The target was a peptidylprolyl isomerase from Cyanobacteriota: MAHLLIGNQIITEAKIPHLLAGFQMLPQLCRLLVIETAIAPFELTPSEKECVIEQFYQNNQLTTPQARAKALEHYSMSLEQLEAVAMRELKIEKLKQATWGTKLESYFLQCKSQLDKVIYSLIRTKDAEIAQELYFRIKAGEQTFAECASVYSQGAEAQTQGMLGPVPMTQPHSAIAQKLAISQPGQLWPPMKLDEWFVIVRLEKLIPAQLDDAMRSTLLNHLFETWLAEEISKAQLTIHEEESGREGVRECEISHPPTLPHSHTPSSLALVTR

The starting design was a 77-residue minibinder: SLRERIRRYMENPSKDIDTLREQAEDLAREVGLEGEPVRDFRRRYRRLRRRGRYSYEELYELRRLFRLVLRAALRAQ

Predicted complex (target, then binder):
């Protein structure tokens, strides 16, 4: 039976689950266990293993036997455990590709309107008459949008001559986004009322989302993290104490990764991984 | 001064077309301004005055021609 030694302190097996819970480490452990179970079917070829282990050593300054020995001692790991760490990223990538890879084009098309980015110009004022005057000045070419925004806009965009972006189409107020979505570049809209504001908008540039390698990686990561969050919630990791006699220990339950999320739109494309 | 007066007119042109006409005629007289900016302004003013009613867009166009008269008066100095 294993136990932990920390100086003169002995931590028995029975205490470890409670220490992990008390230090708020169980959710992190659950995440890792869900991942390990899901990636287990994905075996690497000998060539793939050699490549990712070497890359891992290079990236972590573990290129000498002495550096590796120090790392094993520091983490209390076997060499097999260290190599498993090195292989984990590639196995996660294989899981992502196998689960969602063939569905990415359809998912991308479903989300495209929220993934497109815009650069646009904005003036806002609480004075309807000022808004109307500025609209006609810009429309007639008497003053530029930038000049009007710098002088008259009552929002922070005045400091950037009215220019905003590039930002995803989900970032602007929904009424502004609706106008931008049907705009041609350079199309100036009459003032519109938004709450207590009168706003003038012009699309400067539409940056269409493209399903390139970076976007594929972003969408795969989002689908993976969404799936993972759901699996962690379902897992219901609990601590069970045995009484006299044998009772079953409730294990973390993991279901198969889902197909595409039914109505999920990526609300954040930048995933924070740990 | 004339420059200060023109600057004030540029910043906040009147919404009353008769006031705009008076100011434009006074400036044109003071600097001896003739030519296209003044003639275009007068023509548009007469059209709006004759109709008696006009949209904000029509008022804006008269105010824009007024600003052209102001710029012409500045150049004449």

The site was a largely helical, acidic surface, with target E129, E133 and E142 surrounding Q132, F136, R137 and A140. The binder's fourth helix laid Y56, E57 and Y60 against target F136, while its R63, R64 and R67, along with K15 from a loop, met the glutamates. All structures and binding outcomes here are computational predictions, and none came from an assay.

The first step, K to R at position 15, was a predicted regression from the starting design. The lysine had formed a salt bridge with target E129. Arginine kept the charge, yet the binder could no longer be placed reliably, so charge alone apparently was not enough.

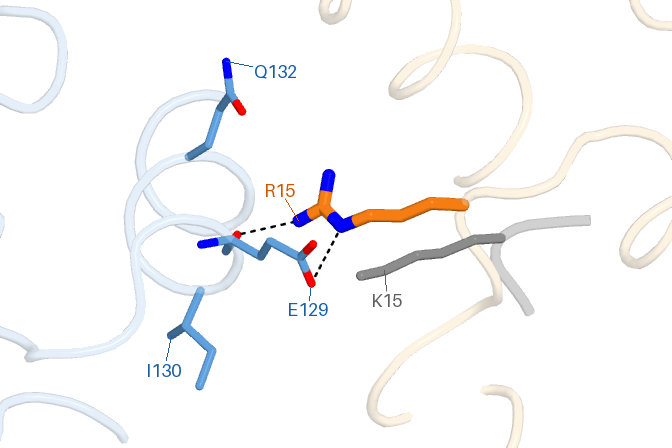
K to R at position 15, with the old side chain gray, the new one orange, and target E129, I130 and Q132 blue. The close-ups each come from a single predicted structure, whose polar contacts are dashed; the text counts only contacts that most of the models share.

The variant with K to V at position 15 was predicted to bind worse. Valine is short and uncharged and could not replace the bridge to target E129, which may be why no convincing complex emerged.

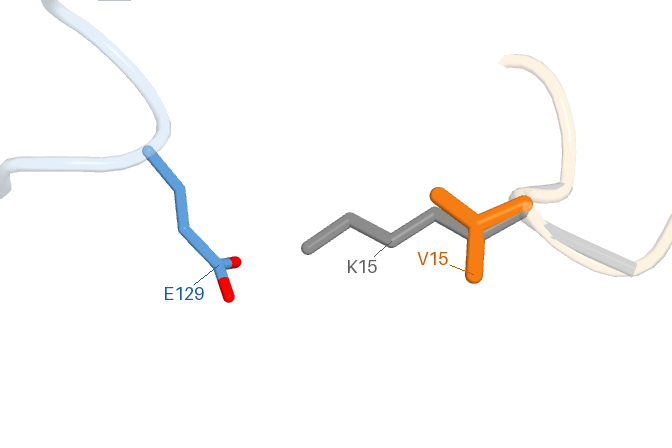
K to V at position 15 beside target E129, overlaid on the earlier pose.

With R to M at position 64, the binder was expected to underperform the starting design. The arginine had rested against target E142, and without it the docking became uncertain. Methionine offers a long flexible chain but no charge, suggesting that a positive group helped near this glutamate.

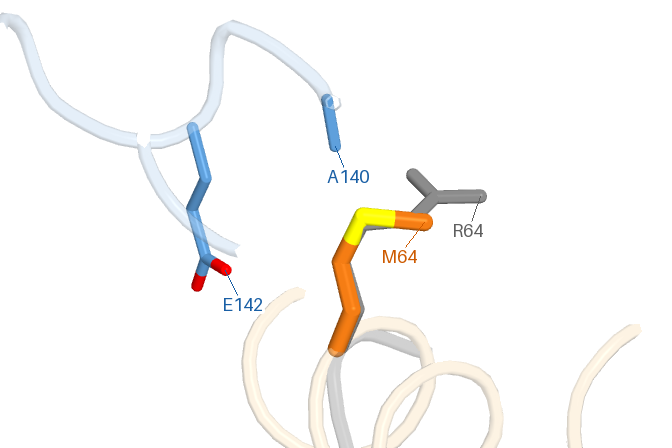
R to M at position 64 near target A140 and E142, overlaid on the earlier pose.

Carrying Y to W at position 56 and Y to E at position 60, the binder was modelled as binding less readily. Both tyrosines had lain against target E133 and F136, with binder Y56 hydrogen bonding to target E133 and binder Y60 to target E142. The variant had no dependable placement. An acid among acids was a plausible culprit, but this step did not separate the mutations.

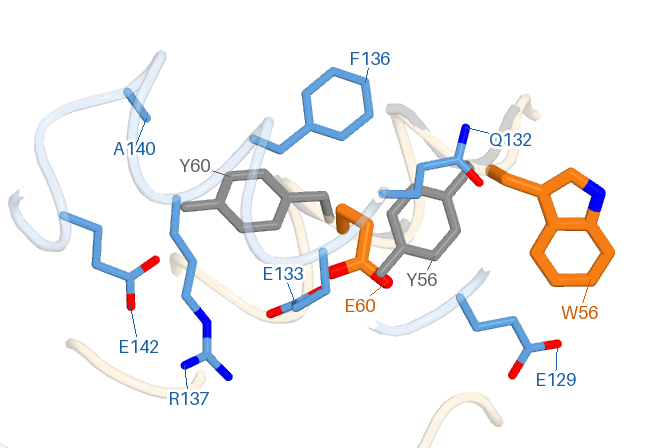
Y to W at position 56 and Y to E at position 60 near target E133, F136 and E142, overlaid on the earlier pose.

For Y to W at position 60, predicted affinity went down. The tyrosine had fitted against target E133, F136, R137 and A140 while hydrogen bonding to E142. Tryptophan is bulkier and lacks the hydroxyl, and either difference could explain why the complex became ill defined.

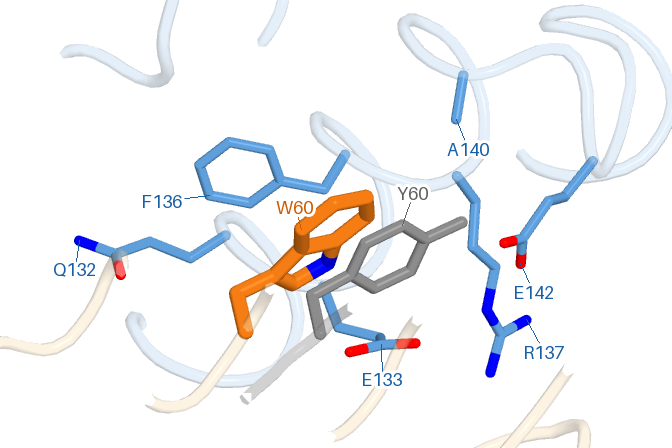
Y to W at position 60 among target E133, F136, R137, A140 and E142.

Pairing Y to F at position 56 with R to M at position 63 gave a computed regression. These mutations removed the groups that had made a hydrogen bond and a salt bridge, respectively, to target E133. No clear binding mode remained, perhaps because that carboxylate needed polar partners, though neither mutation could be blamed individually.

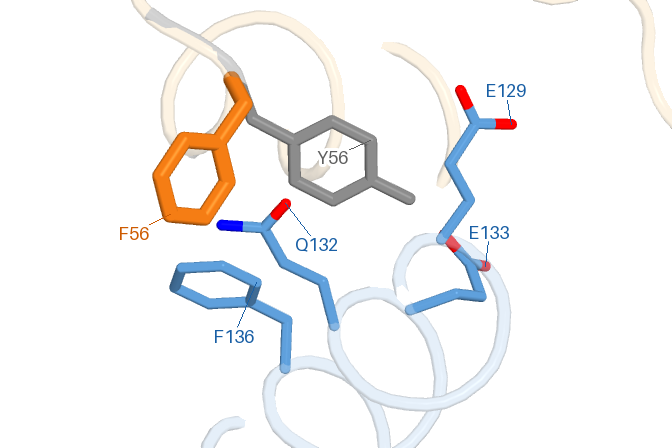
Y to F at position 56 near target Q132, E133 and F136, overlaid on the earlier pose.

The variant with Y to R at position 56 was predicted to bind worse. A cation might seem suited to this surface, but the binder found no settled orientation. The ring's packing against target Q132, E133 and F136 probably mattered more than extra charge.

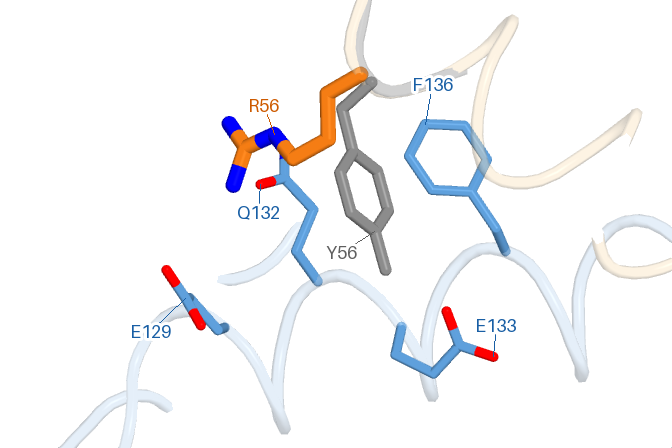
Y to R at position 56 near target E129, Q132, E133 and F136, overlaid on the earlier pose.

With Y to E at position 56 and L to F at position 70, the binder was expected to fall short of the starting design, still the current lead. Binder L70 had made no lasting target contact, whereas the glutamate replaced a ring lying against target E133. Repulsion seemed likely, but the geometry was uncertain and the phenylalanine may have contributed.

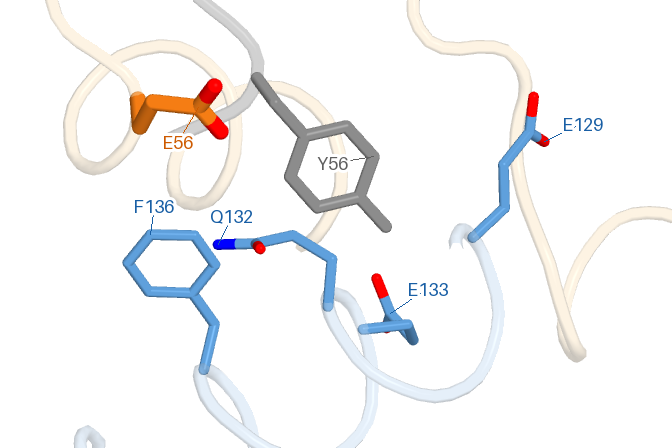
Y to E at position 56 near target E129, Q132, E133 and F136.

S to V at position 14 was a predicted improvement and became the current lead. Neither side chain touched the target consistently. However, binder K15 now leaned against target E129, and binder R63 gained a salt bridge to the same glutamate. The branched valine may have restricted the loop in a helpful conformation.

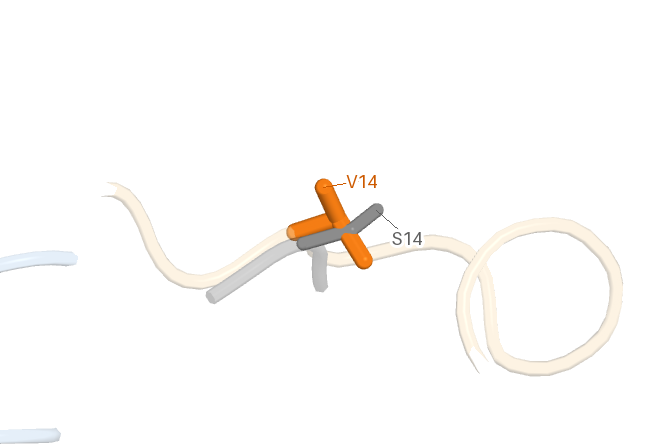
S to V at position 14, with the old binder overlaid on the new pose and no target residue near enough to draw.

Given R to E at position 64, the binder was modelled as binding far less readily. The mutation reversed the charge of a residue that had sat against target E142, and no reliable complex was found. As with methionine, the positive charge was gone, now probably with repulsion added.

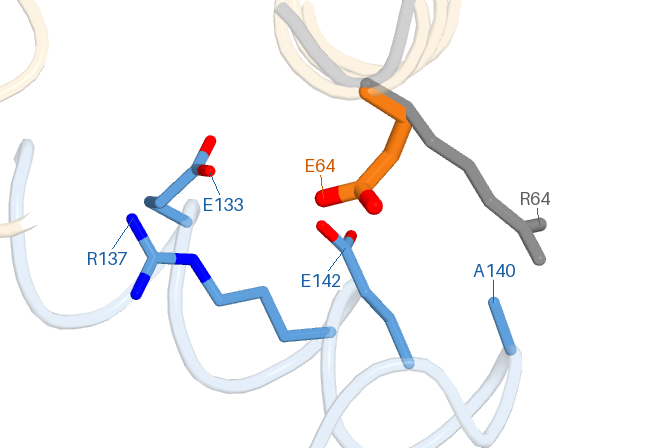
R to E at position 64 near target R137, A140 and E142, overlaid on the earlier pose.

For P to F at position 13, predicted affinity went up, and the mutation joined V14 in the current lead. Proline had touched only target E133, while phenylalanine also reached E129 and I130, plausibly burying more nonpolar surface. Binder K15 gained a salt bridge to target D127, and binder R63 settled against target E133.

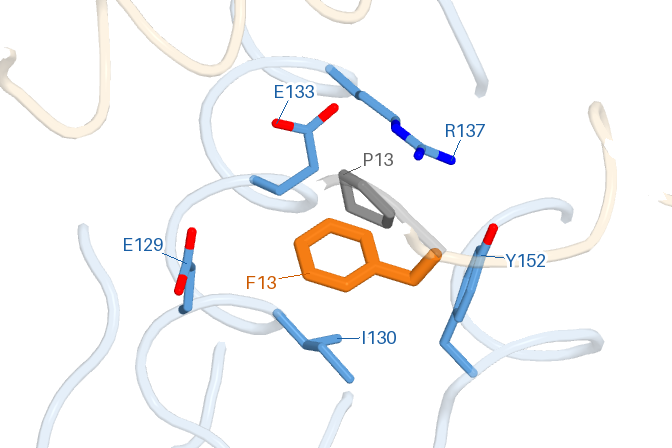
P to F at position 13 against target E129, I130 and E133.

Combining F to I at position 13 with Y to W at position 56 gave a computed improvement, and both were carried forward. Isoleucine kept target I130 and E133, gave up E129, and picked up R137 and Y152. Binder Y56 had by now shifted onto target E129 and Q132, and tryptophan kept those partners. The changed contacts pointed toward position 13, but the gain belonged to the pair.

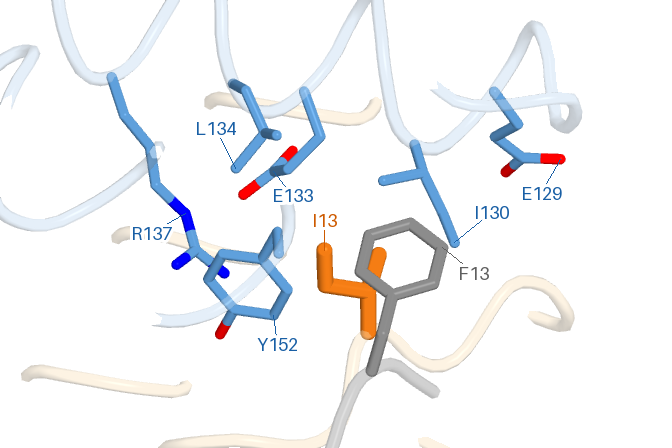
F to I at position 13 among target E129, I130, E133, R137 and Y152.

The variant with R to H at position 63 was predicted to bind far worse than the current lead. Arginine had lain across target E129 and E133, forming salt bridges with both. Histidine, shorter and mostly neutral, kept only the packing against E133, and binder Y60 lost touch with target A140. Both reach and charge appeared to matter here.

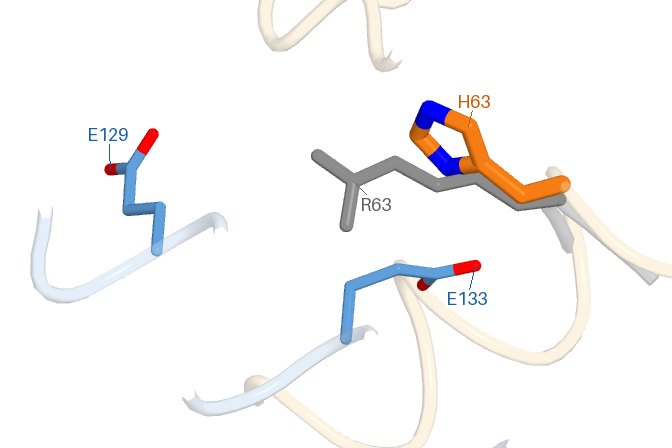
R to H at position 63 beside target E129 and E133.

With Y to H at position 60, the binder was expected to underperform the current lead by a wide margin. Its placement became unreliable, presumably because the smaller ring could not both cover target F136, R137 and A140 and reach E142. Taken with the tryptophan variant, this suggested that an aromatic ring alone was insufficient.

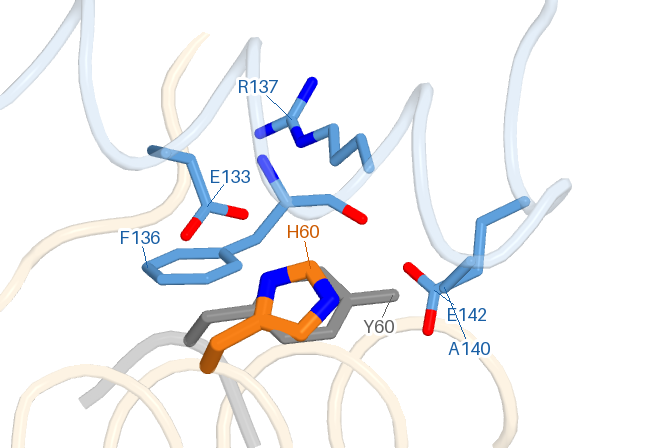
Y to H at position 60 among target E133, F136, R137, A140 and E142.

The best design overall carried I13, V14 and W56, and was predicted to bind far better than the start, with a confidently modelled interface: SLRERIRRYMENIVKDIDTLREQAEDLAREVGLEGEPVRDFRRRYRRLRRRGRYSWEELYELRRLFRLVLRAALRAQ

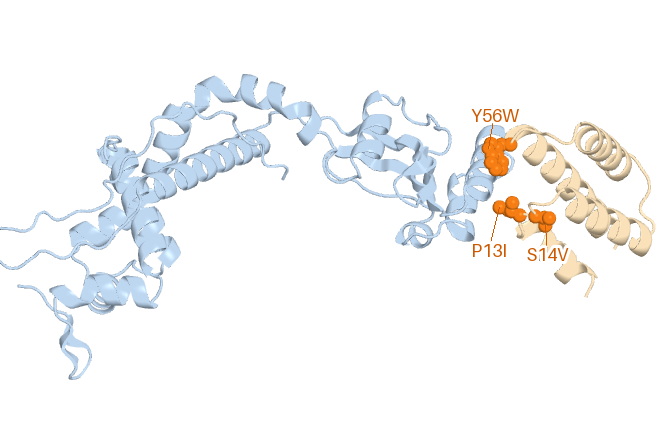
The final complex, with the target pale blue, the binder pale orange, and side chains that differ from the start as orange spheres.

For this target, the predictions favored aromatic packing flanked by long positive side chains. On the binder's fourth helix, that meant tyrosine at 60, covering the target's F136 to A140 patch and hydrogen bonding to E142, and a large aromatic at 56 against target E129 and Q132. Binder R63 bridged target E129 and E133, and arginine was preferred at 64, although it was not among the final contacts. Binder R67 paired with target E133 and E142 despite the nearby positive charge of target R137, binder E57 touched target F136, and binder E11 made a backbone hydrogen bond to target Y152, but these positions were never varied.

In the binder's loop, the predictions favored a hydrophobic residue at 13 reaching target I130, valine at 14, and lysine at 15 beside target D127 and E129. They disfavored stripping positive charge from 15, 63 or 64, every variant that added an acid facing the glutamates, and even conservative-looking replacements of K15 or Y60.